Nanobody mutations against a tail assembly chaperone

Target, a tail assembly chaperone: MTARAHNPRPGVVLEIIRERETQHAVWGEQNHPAGTGPDVMLLGTLSRFSNLRDVAKVHTDIKAHAGKVTFADILVEEVFEALAEEDPAKLRAELIQVAAVAAQWAEAIDRAEAAR

Starting nanobody (VHH): EVQLVESGGRLVRTGGSLRLSCAASGYTFSEFTMGWFRQAPGKEREVVAAISKTGGYGWYADSVKGRFTISRDNAKNTVYLQMNSLKPEDTAVYYCARLRSVSSSSDPDAGKVYWGQGTQVTVSS

Predicted starting complex, target first:
């Protein structure tokens, strides 16, 4: 039986675990301040994270209603939900949602590639 | 349990002004994006305007930009639509709505849109 070129997908979640292992091997345990909160300014001057969250949500919700929402829209909204959050427990939950959207998008790319 | 009650729709002349109100109950009003939609006879319901939960950002369809203003008063659980320079093509039933979220969320209501019963606006020539 000839070996076939294939790109098996062990699951996007397993790939994320492997990436975390690689990061730890390079950098070790890292501890940084969160840098999040409703009043934190993007790039110091552009807009508050709370405003960017609110704008992103309105646009995403409208595009979803029109059947035109994209993964980019959803990811941007989830990122600003996290960046605007100052409570550590709520921030943690928002970061899990950010990771879930990224994983969902990667899975969609895999399905599209498999269908070629 | 979520209730949205529109009021203020009536007959007005072309060029006139009208203010719609939407009283909301049954949820934490200040946590949700709100919108105004309209449906003309024989047409699909379309979004007219939306407002962020803080009231700091309003979005408008191109057909109403510069003429309509959406606002909210979170202390009164009320959304408003100020309509100026009205045209016959603005004739429709206007609906207040609580918009759905499309993000992956633990909120069990995230995928639902809630509608009011509507208020008729008629613009005569």
């Amino acid at each position: 039986m000839t070996a076939r070129a294939h790109n098996p997908r062990p699951g996007v979640v397993l790939e994320i675990i492997r990436e975390r292992e690689t990061q730890h091997a390079v950098w070790g345990e890292q501890n940084h301040p969160a840098g999040t909160g409703p009043d934190v300014m993007l790039l110091g001057t552009l807009s508050r994270f709370s405003n960017l969250r609110d704008v992103a949500k309105v646009h995403t919700d409208i595009k979803a209603h029109a059947g035109k929402v994209t993964f980019a829209d959803i990811l941007v909204e989830e990122v600003f939900e996290a960046l605007a959050e100052e409570d550590p427990a709520k921030l943690r939950a928002e970061l899990i949602q950010v990771a879930a959207v990224a994983a969902q998008w990667a899975e969609a790319i895999d399905r599209a590639e498999a269908a070629r | 349990e979520v209730q949205l009650v529109e009021s203020g729709g009536r007959l007005v002349r072309t060029g006139g002004s009208l203010r719609l109100s939407c009283a909301a109950s049954g949820y934490t009003f200040s946590e949700f994006t709100m919108g105004w939609f309209r449906q003309a006879p024989g047409k699909e319901r379309e979004v007219v305007a939306a407002i962020s939960k803080t009231g700091g950002y309003g979005w408008y369809a191109d057909s109403v930009k510069g003429r309509f203003t959406i606002s909210r008063d979170n202390a009164k659980n009320t959304v408003y639509l100020q309509m100026n320079s009205l045209k016959p093509e603005d004739t429709a039933v206007y609906y207040c709505a609580r918009l759905r979220s499309v993000s992956s969320s633990s909120d069990p209501d995230a995928g639902k849109v809630y509608w009011g019963q509507g208020t008729q606006v008629t613009v005569s020539s």

The site is mostly helical, with nonpolar target residues V55, V58 and I62 set among charged side chains and histidines. Numbering is sequential along each chain and follows no antibody scheme. The binder's CDR2 covers the target from D54 to I62, CDR1 touches V58, and CDR3 reaches K57, D61 and E78. Binder framework residues F37 and W115 rest against target H65. All structures and binding effects here are computed, and would need confirming by experiment.

1. Taken alone, the S103T mutant is predicted to bind about as tightly as the parent sequence, meaning the best design so far. In CDR3, serine contacts target E78. Threonine keeps that contact and also packs against and hydrogen-bonds to target E77. The additions bring no clear benefit, and S103 stays.

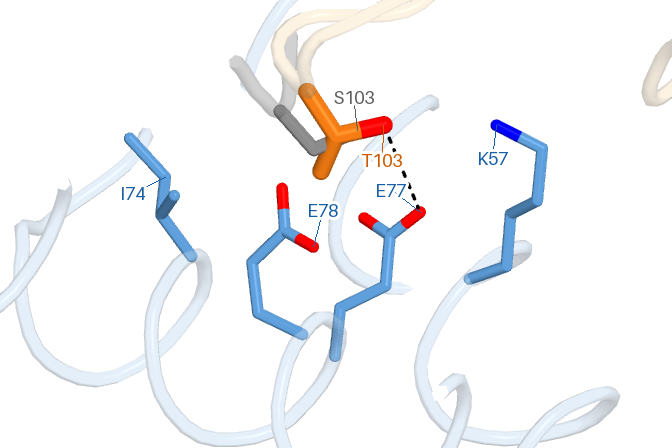
S103T, with the old side chain gray, the new one orange, and target K57, I74, E77 and E78 blue. Throughout, dashed lines are the polar contacts of just the one model drawn; only those that persist from model to model count as bonds in the text.

2. The W59V mutation compromises predicted affinity. This CDR2 tryptophan lies against target I62, while valine touches both V58 and I62. A small branched side chain may bury less surface than the broad indole ring, even with an extra neighbour. W59 is retained.

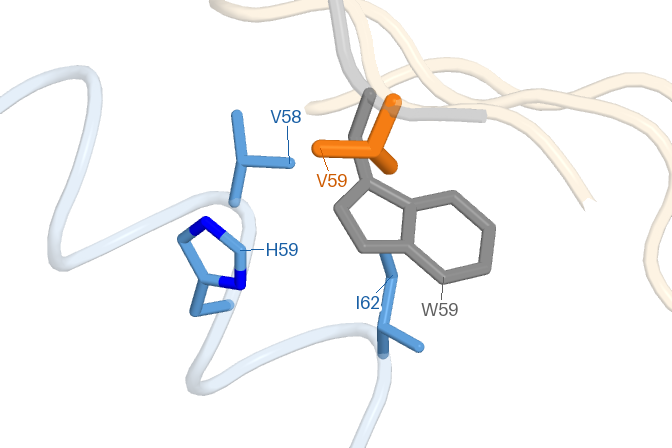
W59V beside target V58, H59 and I62.

3. Summary for V113T: a predicted improvement. Valine at this CDR3 position has no steady target contact, and threonine only grazes target H65. A hydroxyl may suit the edge of a histidine better than a methyl does, but so faint a contact explains little. V113T enters the parent sequence.

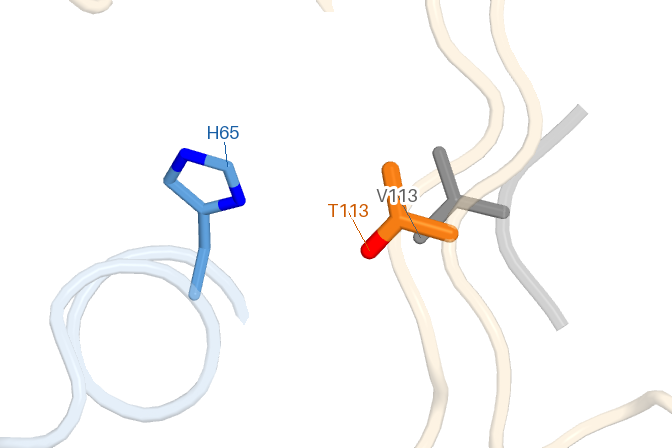
V113T beside target H65.

4. Set against the parent sequence, the Y57A mutant is predicted to bind far worse. The CDR2 tyrosine spans target V55, V58 and H59 and hydrogen-bonds to H59. Alanine reaches only target D54 and V55, so the likely cost is losing both the ring's coverage and its hydrogen bond.

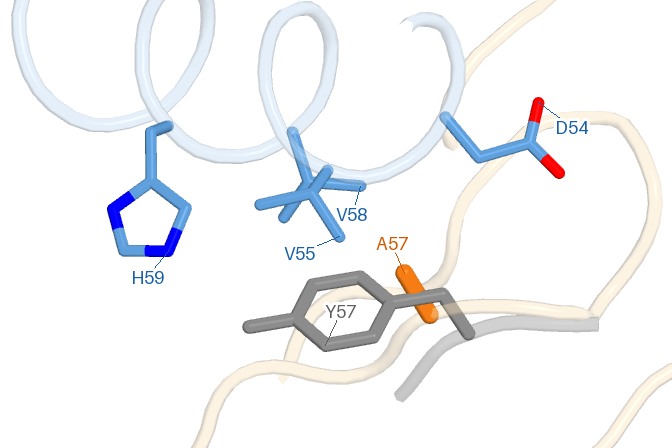
Y57A with target D54, V55, V58 and H59.

5. Taken together, Y57F/S104R is expected to bind less tightly than the parent sequence. Phenylalanine preserves the packing on target V55, V58 and H59 but cannot make the hydrogen bond. In CDR3, R104 brushes target E78 and Q97 where serine had no steady contact, and V102 gains a contact with target A64. The missing tyrosine hydroxyl is a plausible cause, though the arginine could also contribute.

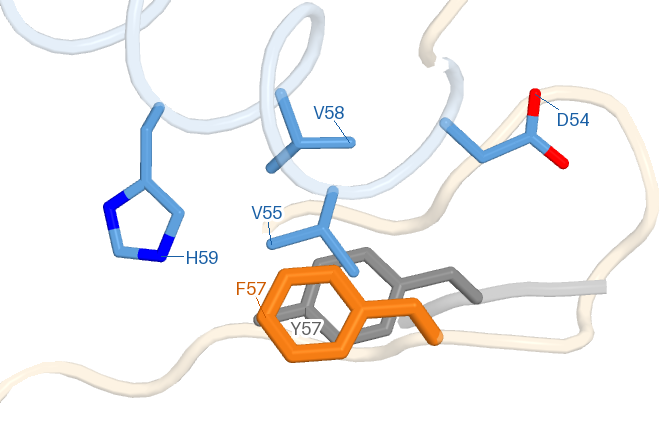
Y57F with target D54, V55, V58 and H59.

6. The V102M mutation leaves predicted affinity about level. Valine in CDR3 sits against target I74, and the longer methionine extends to T60 and A64 as well. The cost of ordering a flexible side chain may offset the wider contact. V102 stays.

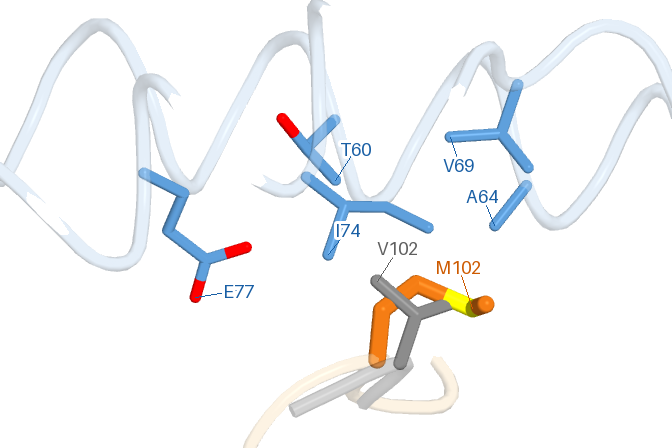
V102M among target T60, A64, V69, I74 and E77.

7. Summary for Y57N/T113Q: a large predicted setback. Asparagine keeps only target V55, giving up V58 and both the packing and the hydrogen bond at H59. Glutamine turns a light touch on target H65 into a hydrogen bond. Losing the ring probably hurts, but this pair alone cannot apportion the loss.

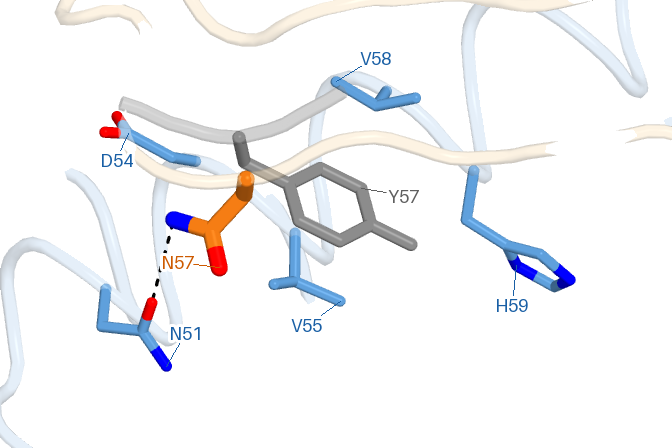
Y57N with target N51, D54, V55, V58 and H59.

8. Compared with the parent sequence, the Y57P mutant has far worse computed binding. It cannot be placed reliably on the target, so what replaces the tyrosine's contacts with target V55, V58 and H59 is unknown. Proline lacks the aromatic ring and hydroxyl, and its constrained backbone may also distort CDR2.

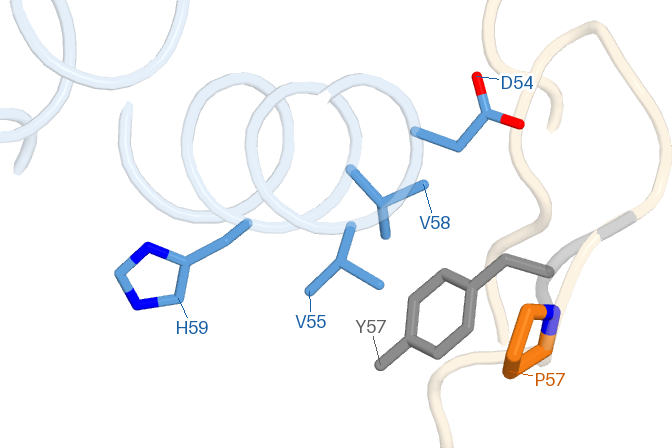
Y57P with target D54, V55, V58 and H59.

9. Taken as a pair, L99S/S101Q is predicted to loosen binding. Serine at 99 still touches target D61, as leucine did, but offers less nonpolar surface. At 101, a hydrogen bond to target K57 gives way to a glancing contact. Either CDR3 change could be responsible, and neither is kept.

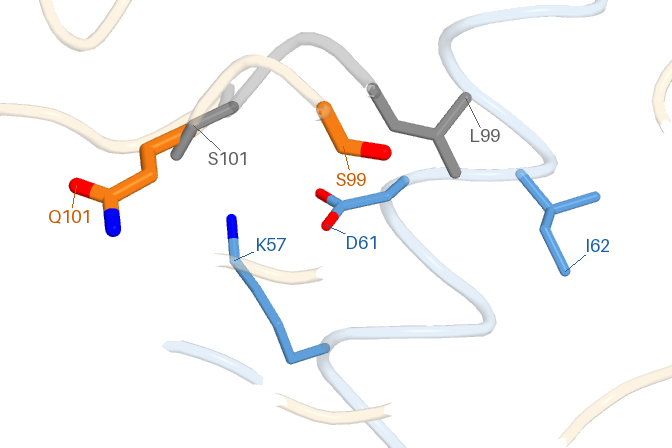
L99S/S101Q near target K57, D61 and I62.

10. The A50W/S101Y mutations severely compromise predicted affinity. In the parent sequence, A50 of CDR2 sits against target I62 and S101 hydrogen-bonds to target K57. The mutant has no dependable modelled position. Large aromatics may crowd spaces that fit small residues, although their separate effects are unknown.

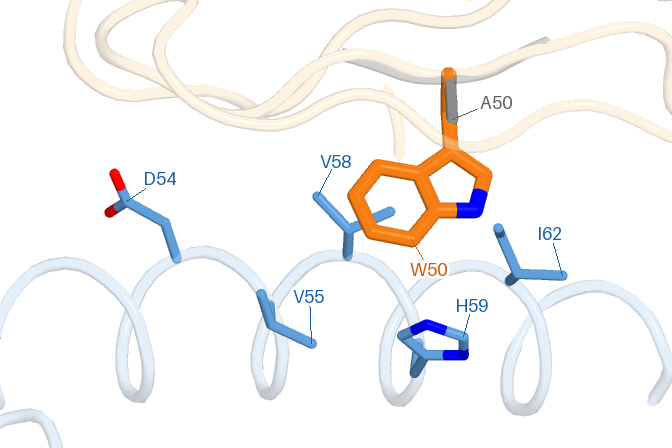
A50W, with the mutant laid onto the parent's pose, near target D54, V55, V58, H59 and I62.

11. Summary for S52R: a large predicted setback. The CDR2 serine nestles against target D54. Arginine could in principle pair with that acid, yet the mutant's placement is uncertain. There may be too little room for a long side chain, whatever its charge.

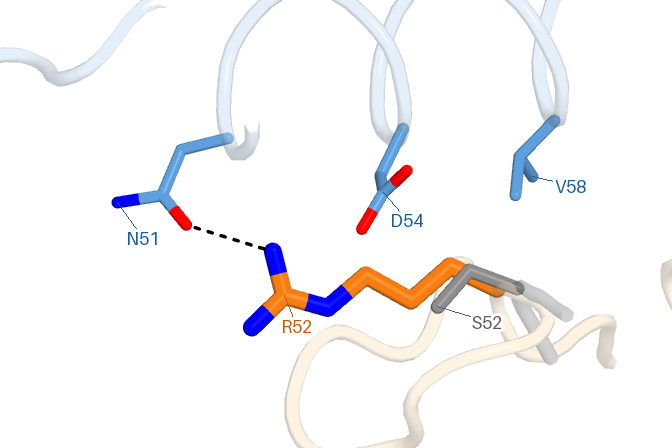
S52R near target N51, D54 and V58.

12. Against the parent sequence, the S52V mutant's modelled binding is judged far worse. Again, no trustworthy arrangement shows what becomes of the contact with target D54. Valine is only modestly larger than serine but is branched and nonpolar. Together with S52R, this suggests that the position needs to be both small and polar.

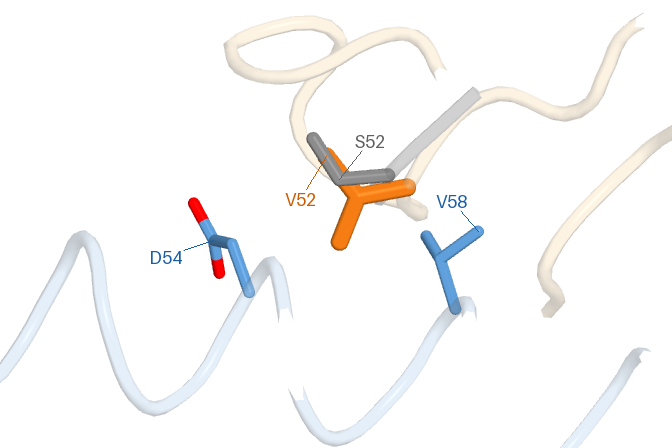
S52V near target D54 and V58.

13. Taken alone, the Y57N mutant is expected to bind less tightly than the parent sequence. Asparagine retains target V55 and hydrogen-bonds to target N51, but loses V58 and H59. Binder S103 also loses a hydrogen bond that it makes to target E77 in the current parent. The drop is smaller than for Y57N/T113Q, suggesting that glutamine at 113 adds to the harm there despite its hydrogen bond.

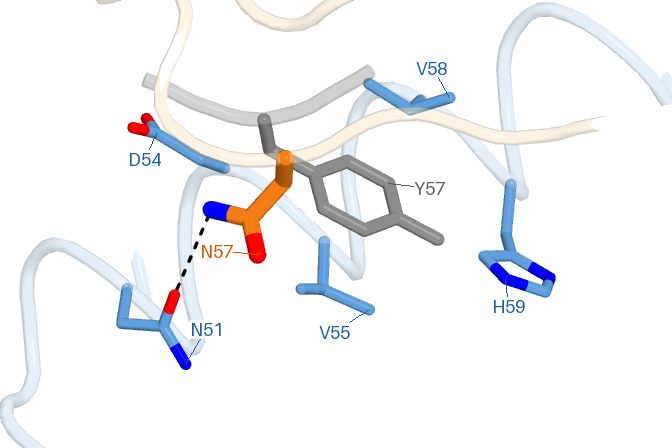
Y57N with target N51, D54, V55, V58 and H59.

14. The R100P/S103T mutations boost predicted affinity. Proline keeps arginine's contact with target A64 and adds H65, while threonine keeps the hydrogen bond to target E77 and packs against E77 and E78. Elsewhere, binder K53 meets target K57, binder L99 meets target I62, and binder T113 hydrogen-bonds to target H65. Proline may hold CDR3 in a shape that fits. S103T was neutral on an earlier parent, but R100P is untested alone, so the gain belongs to the pair. Both are carried forward.

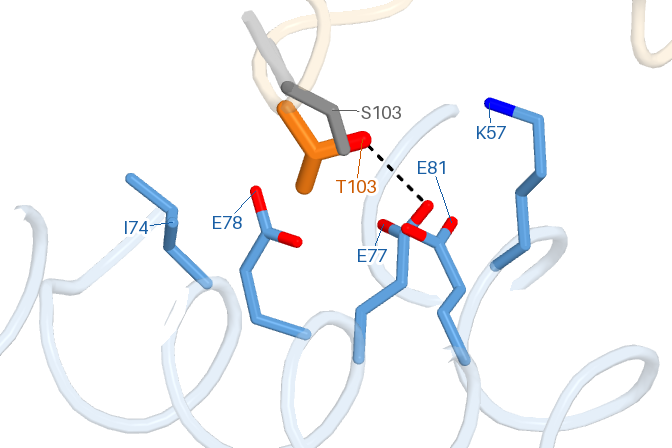
S103T with target K57, I74, E77, E78 and E81.

15. Summary for S101K: a large predicted setback. Serine's hydrogen bond to target K57 disappears, and lysine only skims target K57 and D61. Binder V102 gains target T60, but binder T103 loses its hold on target E77 and E78. A long, positive side chain beside the target's lysine may push this part of CDR3 out of place.

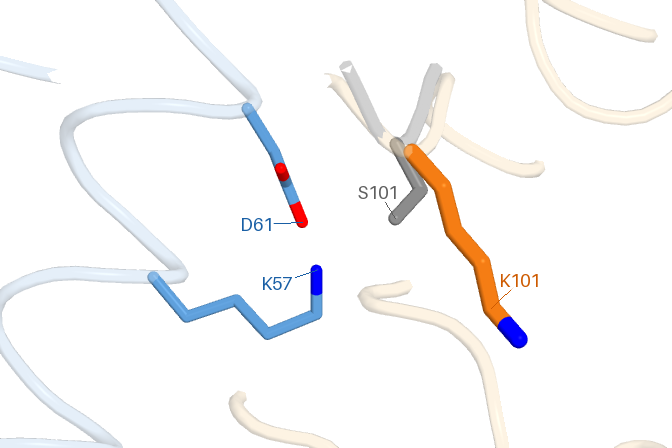
S101K near target K57 and D61.

16. Compared with the parent sequence, the K53D mutant has better predicted binding. Aspartate in CDR2 keeps lysine's packing against target K57 and forms a salt bridge with target R53. That attraction appears to outweigh the repulsion from nearby target D54. K53D joins the parent sequence.

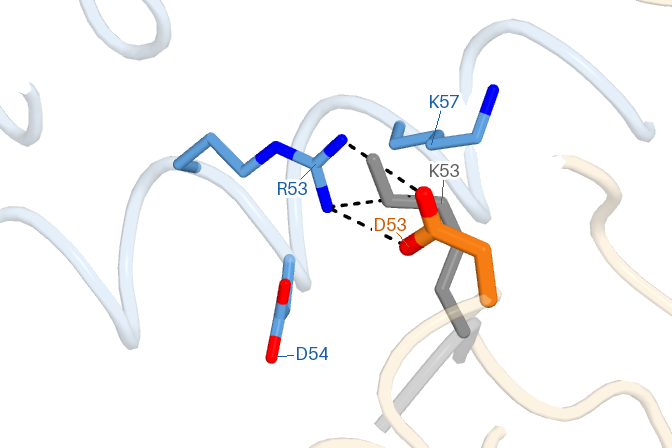
K53D near target R53, D54 and K57.

17. On its own, the E31R mutant is predicted to bind about as tightly as the parent sequence. Glutamate and arginine alike make only marginal contact with target K57, so this CDR1 position is probably too peripheral for charge reversal to matter. E31 stays.

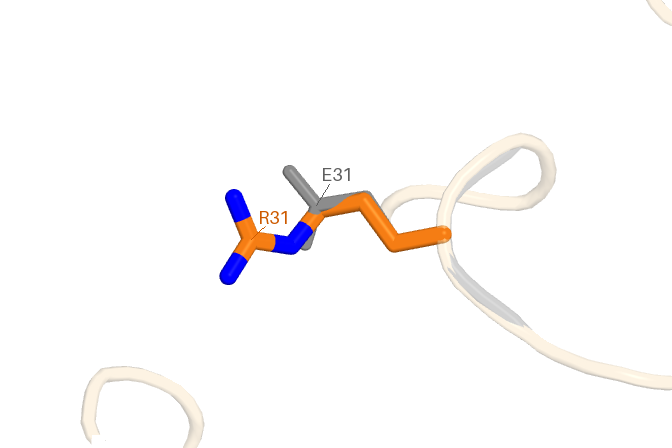
E31R, with no target residue close enough to be drawn.

The best design overall is K53D/R100P/S103T/V113T. It is predicted to bind far better than the starting nanobody, and its interface is modelled with confidence.

Final sequence: EVQLVESGGRLVRTGGSLRLSCAASGYTFSEFTMGWFRQAPGKEREVVAAISDTGGYGWYADSVKGRFTISRDNAKNTVYLQMNSLKPEDTAVYYCARLPSVTSSSDPDAGKTYWGQGTQVTVSS

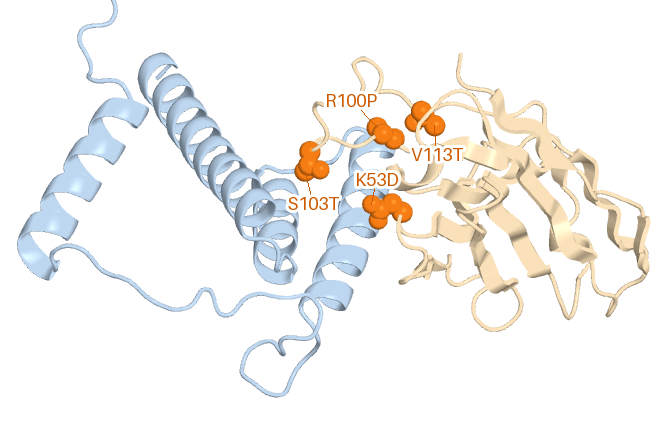
The final complex, with the target pale blue, the binder pale orange, and side chains that differ from the start as orange spheres.

In CDR2, the predictions favor aromatic cover for the target's nonpolar patch: tyrosine at 57, spanning target V55 and V58 and hydrogen-bonding to H59, and tryptophan at 59 against target I62. They also favor a small polar serine at 52 beside target D54, and aspartate at 53 facing target R53.

In CDR3, they favor threonine at 113 by target H65, and the pairing of proline at 100, against target A64 and H65, with threonine at 103, against target E77 and E78. Valine and methionine serve about equally at 102. Binder T33, F37, T54 and W115 also line the interface, but their alternatives are untested.

The predictions argue against shrinking binder positions 57 or 59, enlarging 52, or placing lysine at 101. Every mutant that replaces S101 fares worse, while the case for keeping A50 and L99 rests only on double mutants. Added contacts alone do not reliably improve predicted binding.